The target is a bacterial DUF2470 domain-containing protein, possibly just one domain of it: MAKKTLHTWEIDEIVQHMNEDHEDSLLLYARHHGGHTDAIEATLIDISQEACTLCIKALEGIKSVTIRLKRPVSDIKEAERGMVEMHFDALQGESFKSLERDLNAND

The starting nanobody, numbered sequentially along its chain: QVQLQESGGGLVEAGGSLRLSCLGSGLTDSIFEMGWFRQAPGKEREFVASILLWFGSTNYADSVKGRFTISRDNAKNTVYLQMSSLKPEDTAVYYCAGATGRYFDVWGQGTQVTVSS

Predicted starting complex, target first:
């Protein structure tokens, strides 16, 4: 039978690795996917099959933000691919937003 | 720019073992996944194995599961393919590849592996 949810040890490993090595990615997730462009820090609190939860620090204070995953994840392999894809998607979105601002800077 | 360089190919007897290495240089921080592909004479290039570089998750083609192991050096952008229980059907040019985006878009020049019976 296929595994349908993350084990606690998998969640802990994902959370630890993302917070230790990928803080820049977490900030990108908060700003781009979460829409919190004023975020200055982000940490991963939890990941489930369909979402990850960030703790962010922004101008108005600290809050929890839930970001839906593009595809359900049931193990570390699927979570890794999802996290990498979210990083890549945020970089492409940031490029388009910068271009749109330049085009709209007239007047 | 990222560059990939394979090494470790050669002639080996059936049932034997061989380790391929792939050294990445240049802007290697932009690589999210590294992998091995192979192309035998008269056949299309086929996927062999890959490793995601954030957590180290691996993928294998069914034809090599249990015989080949992909791994990485934590200190370098170096990826290895340990090949065991080699068969004449594994004879091919083996290519290292890297993904800087959605597809494998950086390729090495290839290294020949020949498995004699």
């Amino acid at each position: 039978m296929a595994k349908k949810t993350l084990h606690t040890w998998e969640i802990d490993e994902i959370v630890q690795h993302m917070n230790e090595d990928h803080e820049d990615s977490l900030l990108l997730y908060a700003r781009h996917h979460g829409g919190h462009t004023d975020a200055i820090e982000a940490t991963l609190i939890d990941i489930s099959q369909e979402a990850c939860t960030l703790c962010i620090k922004a101008l108005e204070g600290i809050k929890s933000v839930t970001i839906r995953l593009k595809r359900p994840v049931s193990d570390i392999k699927e979570a890794e691919r999802g996290m990498v894809e979210m990083h890549f998607d945020a970089l492409q979105g940031e490029s388009f937003k910068s271009l749109e601002r330049d085009l709209n800077a007239n007047d | 720019q990222v560059q990939l360089q394979e090494s470790g190919g050669g002639l080996v007897e059936a049932g034997g073992s061989l380790r391929l290495s792939c050294l990445g240089s240049g802007l290697t921080d932009s690589i999210f996944e590294m992998g091995w592909f192979r192309q035998a004479p008269g056949k299309e290039r086929e996927f062999v194995a890959s490793i995601l570089l954030w957590f180290g998750s691996t993928n294998y083609a069914d034809s090599v599961k249990g015989r080949f192991t992909i791994s990485r050096d934590n200190a370098k952008n170096t990826v290895y393919l340990q090949m065991s229980s080699l068969k004449p059907e594994d004879t091919a040019v083996y290519y290292c590849a890297g993904a800087t985006g959605r597809y494998f878009d950086v390729w090495g020049q290839g290294t020949q592996v020949t498995v004699s019976s």

All structures here are computed, and every statement about binding comes from a prediction of the interface, with nothing measured.

What happens when the nanobody takes F55Y, N59D and T100F together? In CDR2, Phe55 packs against the target's Ile14, His17, Met18, Ile76 and Glu80, and Asn59 hydrogen-bonds to its Lys77. Thr100, in CDR3, grazes the target's Phe88.

Result: Predicted affinity decreases sharply, and no reliable bound arrangement emerges. A hydroxyl may sit badly in the largely nonpolar site around Phe55, but the three replacements cannot be judged separately.

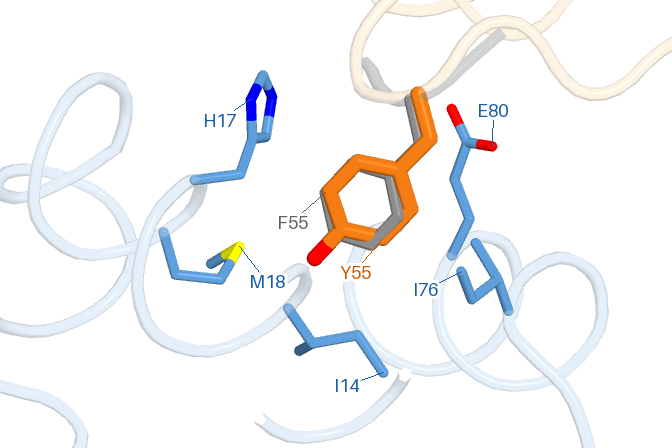
F55Y beside the target's Ile14, His17, Met18, Ile76 and Glu80, with the old side chain gray, the new one orange and target residues blue. Here and below, any dashes link polar atoms that lie close in one sampled model; the text counts only contacts that most of the models share.

What does F55Q do on its own? It puts a flexible amide in place of the ring that lies against the target's Ile14, Met18 and Ile76.

Result: The variant is predicted to bind far worse, with no dependable placement on the target. Glutamine probably cannot supply the broad hydrophobic surface these residues favor.

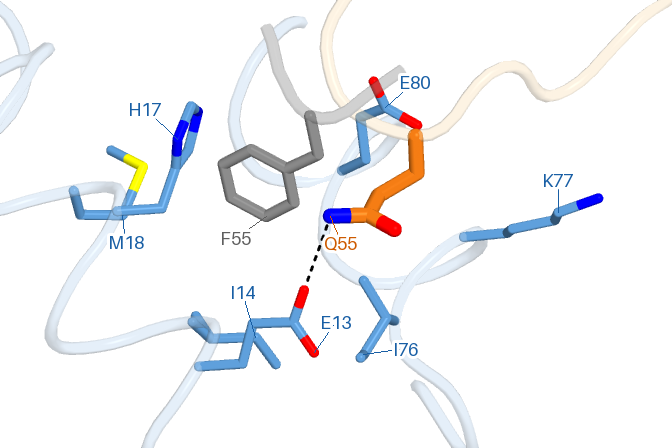
F55Q among target residues including Ile14, His17, Met18 and Ile76.

How do L52E, L53N and S57G fare as a set in CDR2? Leu52 rests on the target's Glu80 and Arg81, while Leu53 only brushes Glu80. Ser57 touches the target's Lys77 and hydrogen-bonds to Glu80 through both backbone and side chain.

Result: The set is predicted to impair binding severely, leaving the complex uncertain. Glu52 would bring negative charge near Glu80, and glycine has no hydroxyl to offer it. Either could contribute.

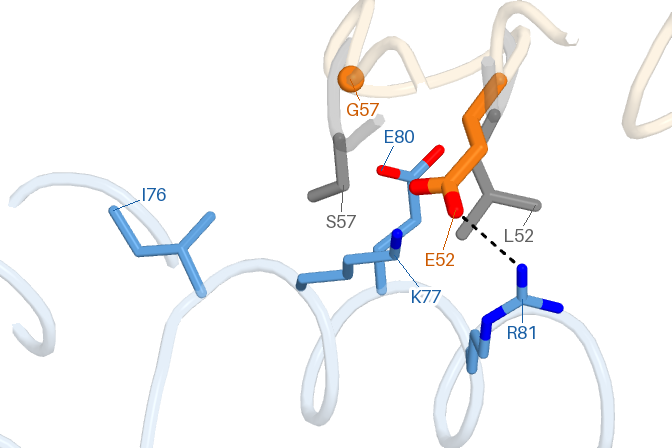
L52E and S57G with the target's Ile76, Lys77, Glu80 and Arg81.

Can lysine take over from tryptophan in W54K? This CDR2 residue packs against the target's Met18, His22, Glu80, Met83, Val84 and His87, with backbone hydrogen bonds to His17 and Glu80.

Result: Predicted affinity decreases greatly, and the nanobody finds no convincing position. A narrow, charged chain seems a poor match for a pocket lined with methionine and valine.

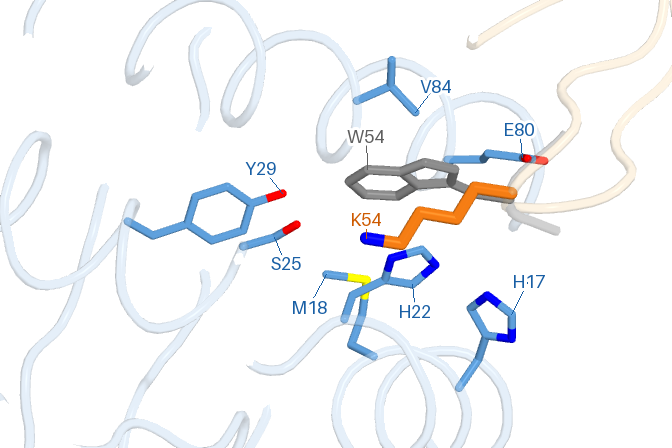
Overlay of W54K near the target's His17, Met18, His22, Glu80 and Val84.

What about combining L53R, W54L and S57I? Leu53 has little contact with the target, Trp54 occupies the pocket by Met18 and Val84, and Ser57 hydrogen-bonds to Glu80.

Result: This design is predicted to bind much worse and yields no trustworthy complex. Leucine is hydrophobic but smaller than tryptophan, and isoleucine lacks serine's hydroxyl, though this step isolates neither effect.

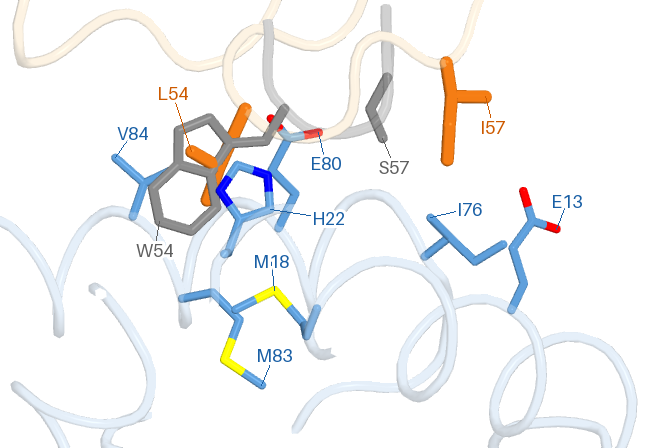
W54L and S57I with target residues including Met18, Glu80, Met83 and Val84.

Would a polar residue of similar size serve in L52N? Leu52 lies against the target's Glu80 and Arg81.

Result: A steep decrease in predicted affinity follows, with the binding geometry unresolved. Although both neighbors are charged, their side chains have hydrocarbon stems, which probably suit a nonpolar partner.

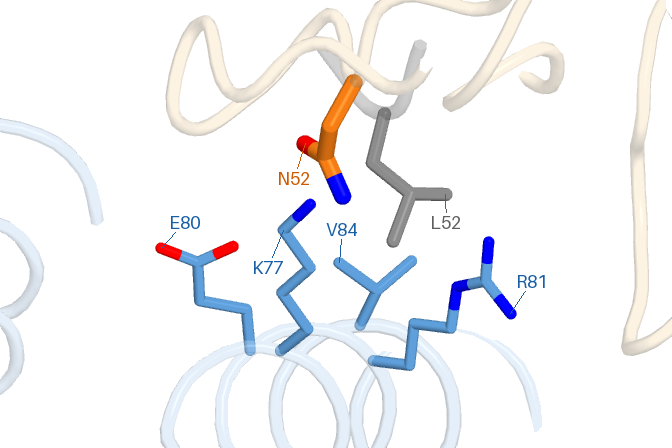
L52N next to the target's Lys77, Glu80, Arg81 and Val84.

How does the pocket respond to W54S? The replacement trades the indole spanning the target's Met18, His22, Met83, Val84 and His87 for a small hydroxyl-bearing side chain.

Result: It is predicted to impair binding heavily, and no credible complex forms in the model. Serine would presumably leave most of the pocket empty.

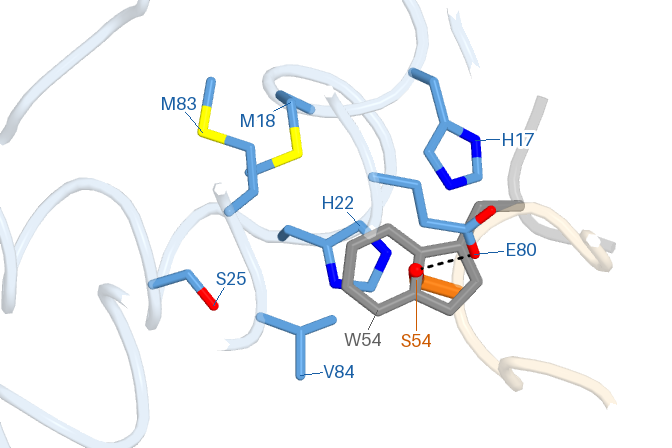
W54S facing the target's Met18, His22, Met83 and Val84.

What if L52H sets a ring where leucine meets the target's Glu80 and Arg81?

Result: Again the nanobody is predicted to bind far worse, without a well-defined position. Histidine is polar and rigid, so it may match those hydrocarbon stems no better than asparagine does.

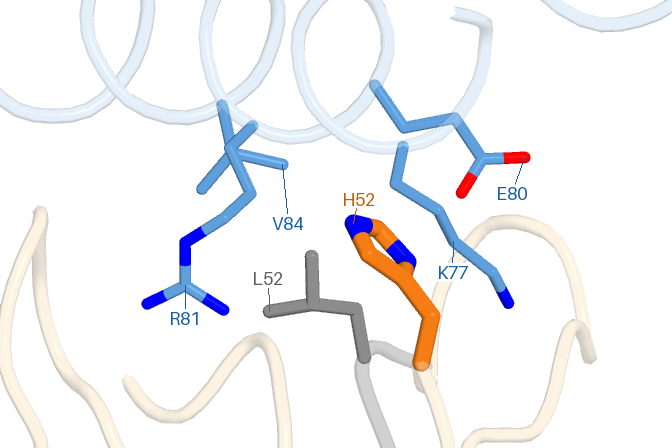
L52H alongside the target's Lys77, Glu80, Arg81 and Val84.

What comes of F32H, N59Y and Y103D, one replacement in each CDR? Phe32 packs on the target's His87 and Phe88, Asn59 hydrogen-bonds to its Lys77, and Tyr103 makes no consistent contact.

Result: Predicted affinity increases, and this becomes the current lead. The nanobody shifts, bringing His32 against the target's Glu80, Arg81 and Val84 and Tyr59 against Lys77, while Asp103 stays clear. The binder's Glu33 switches its salt bridge from Arg81 to Lys77, Leu52 leaves Arg81 for Ile76 and Lys77, and Gly56 loses its backbone bond to Glu80. With so much rearranged, no single replacement can take the credit.

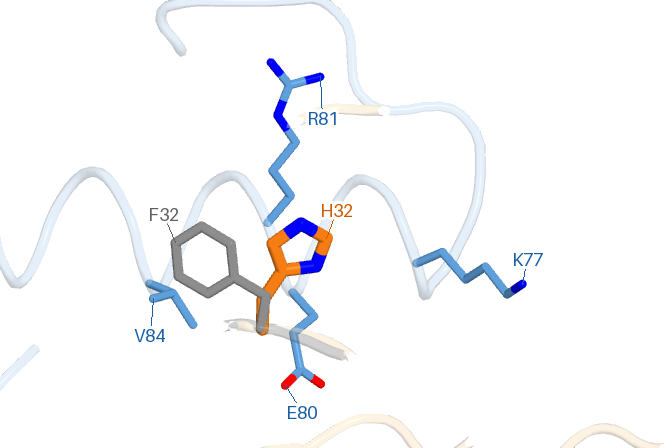
Overlay of F32H with the target's Lys77, Glu80, Arg81 and Val84.

Does the shifted interface accommodate W54T? In the current lead, Trp54 keeps its pocket contacts and also reaches the target's Ser25.

Result: Threonine is predicted to impair binding drastically, and the docking becomes unreliable. Its short, branched side chain probably covers too little of the pocket.

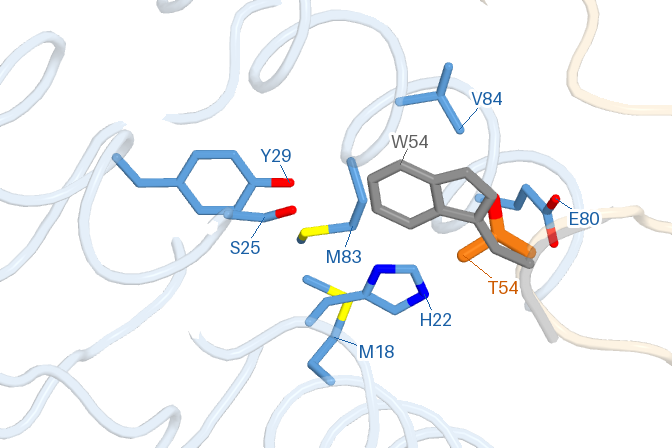
Overlay of W54T near the target's Met18, His22, Ser25, Met83 and Val84.

And what of F55N next door? Phe55 now touches the target's Ala79 as well as Ile14, His17, Met18, Ile76 and Glu80.

Result: Predicted affinity decreases by a wide margin, with no firm placement for the nanobody. As with glutamine, the likely cause is a polar amide where the target favors a hydrophobic ring.

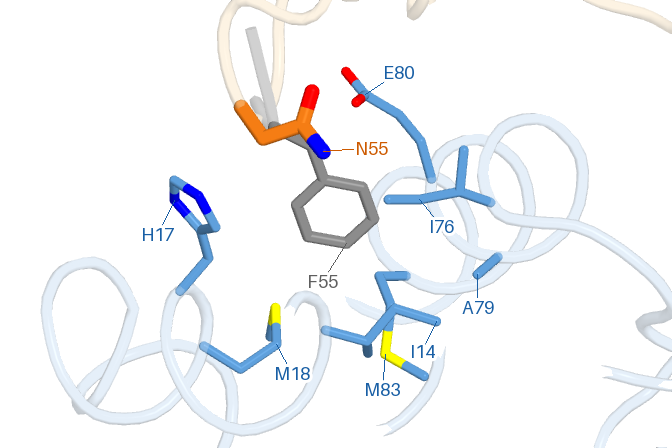
Overlay of F55N among the target's Ile14, His17, Met18, Ile76 and Ala79.

What does L53Y change? In the current lead, Leu53 engages the target only through a backbone hydrogen bond to Glu80.

Result: The design is predicted to bind better and takes over as the current lead. Tyr53 itself scarcely reaches Glu80, but the nanobody shifts again. Its Glu33 returns from the target's Lys77 to Arg81, Leu52 regains Arg81, and His32 gives up Glu80 and Arg81 while gaining Phe88. The benefit appears indirect, since tyrosine's own contacts do not explain it.

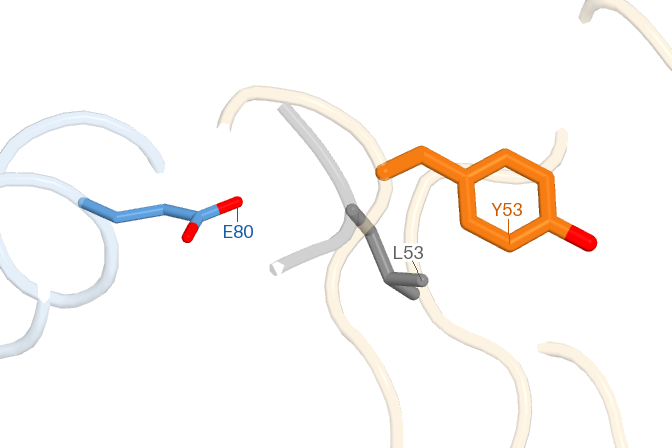
L53Y and the target's Glu80.

How do S50R, Y59I and G101N act together? Ser50, in CDR2, lightly touches the target's Arg81, Tyr59 packs on its Lys77, and Gly101, in CDR3, skims its Phe88.

Result: Together they are predicted to impair binding greatly. Arg50 puts a positive charge close to the target's Arg81, and the salt bridge from the binder's Glu33 disappears. Ile59 loses Lys77 and only grazes Arg81, while Asn101 remains marginal. Repulsion and lost packing are both plausible causes.

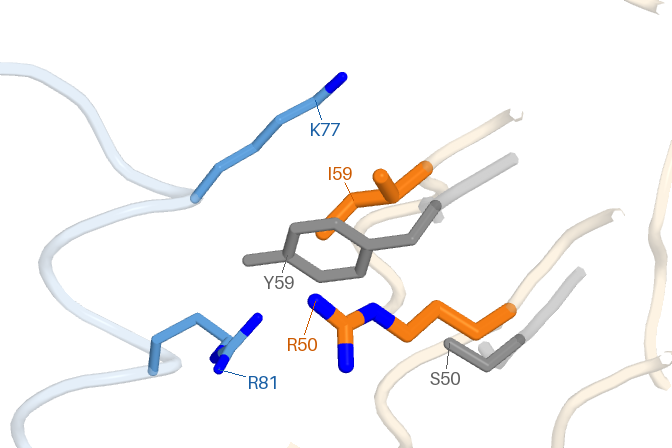
Y59I and S50R with the target's Lys77 and Arg81.

Is a long, nonpolar side chain enough in W54M? Trp54 contacts the target's Met18, His22, Glu80, Met83, Val84 and His87.

Result: The variant is predicted to bind much worse. Met54 keeps the backbone bonds to His17 and Glu80 and most of the packing, but misses His87. Hydrophobicity alone seems insufficient, and the breadth and rigidity of the indole probably matter.

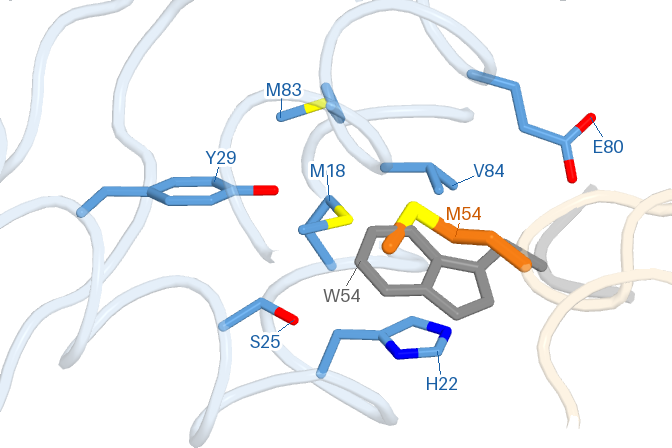
W54M with target residues including Met18, His22, Met83 and Val84.

What does methionine do two positions earlier, in L52M? Leu52 sits against the target's Glu80 and Arg81.

Result: L52M is predicted to improve binding and is kept in the current lead. Met52 holds both contacts and adds the target's Val84. Unlike the polar residues tried here, it preserves a nonpolar surface, and its extra reach likely accounts for the gain.

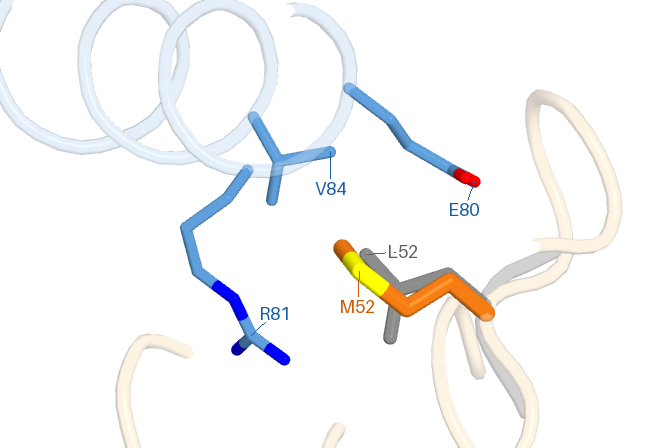
L52M beside the target's Glu80, Arg81 and Val84.

What follows from Y59K? Tyr59 now packs on the target's Lys77 and Arg81 and hydrogen-bonds to the backbone of Lys77.

Result: Predicted affinity decreases. Lys59 retains only a faint contact with Lys77. Losing the ring's packing and the hydrogen bond probably costs something, and a positive charge is unlikely to suit two basic neighbors.

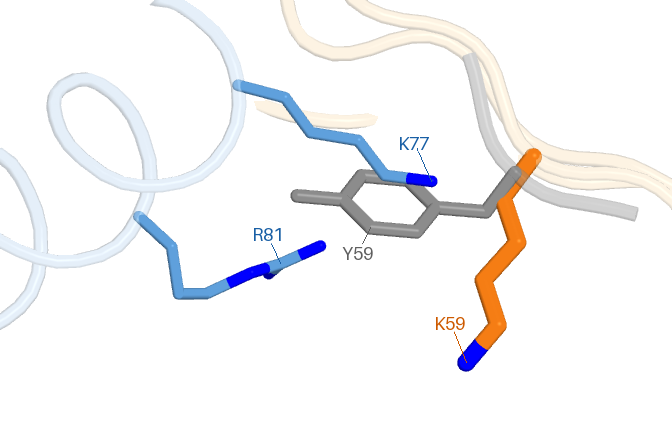
Y59K near the target's Lys77 and Arg81.

How much does side-chain size matter in Y53S? Tyr53 makes only glancing contact with the target's Glu80.

Result: Predicted binding is essentially unchanged, and the current lead keeps tyrosine. Ser53 touches Glu80 just as lightly. The earlier gain at this position may therefore owe more to replacing leucine than to adding a ring.

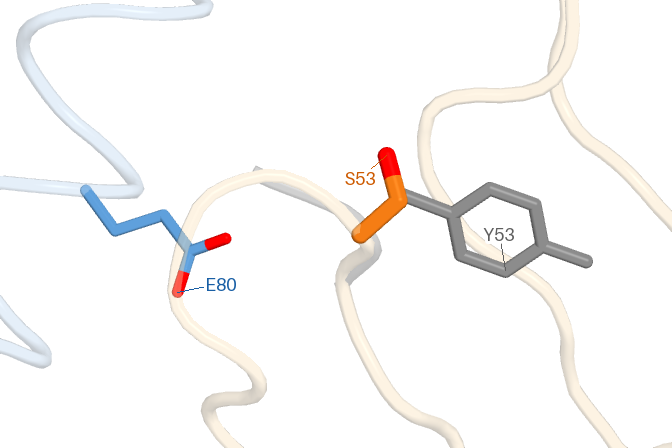
Y53S and the target's Glu80.

The best design overall carries F32H, L52M, L53Y, N59Y and Y103D. It has a confidently modelled interface and is predicted to bind far better than the starting nanobody: QVQLQESGGGLVEAGGSLRLSCLGSGLTDSIHEMGWFRQAPGKEREFVASIMYWFGSTYYADSVKGRFTISRDNAKNTVYLQMSSLKPEDTAVYYCAGATGRDFDVWGQGTQVTVSS

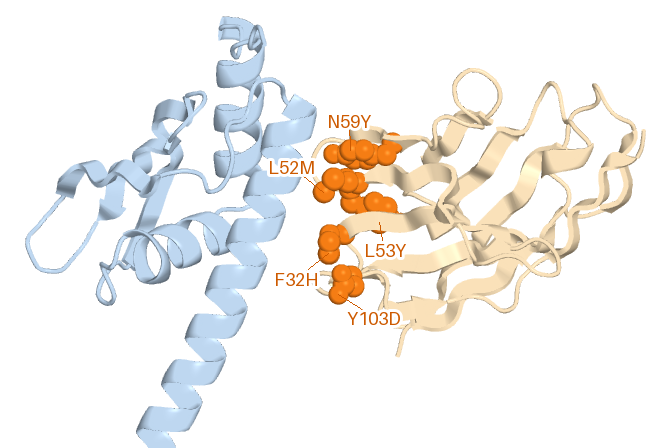
The whole final complex, with the target pale blue, the binder pale orange and side chains that differ from the start as orange spheres.

For this target, the predictions favor a CDR2 anchored by two aromatic residues. Trp54 fills the pocket formed by the target's Met18, His22, Met83, Val84 and His87, and Phe55 covers Ile14, His17, Met18 and Ile76. The backbones of both, along with Ser57, hydrogen-bond to the target's Glu80. Position 52 does best with a nonpolar side chain long enough to reach Val84, and position 59 with a tyrosine lying across Lys77 and Arg81. Position 53 accepts either tyrosine or serine.

Around this core, the binder's Glu33 pairs with Arg81, His32 rests on Val84 and Phe88, and the backbone of Thr58 bonds to Lys77. Its Arg102 packs on Phe88, forms a salt bridge with Asp89 and hydrogen-bonds to Gln92. None of these supporting contacts is tested in isolation.

The predictions argue against smaller or nonaromatic residues at 54, polar replacements at 52 and 55, and added positive charge facing the target's Lys77 and Arg81.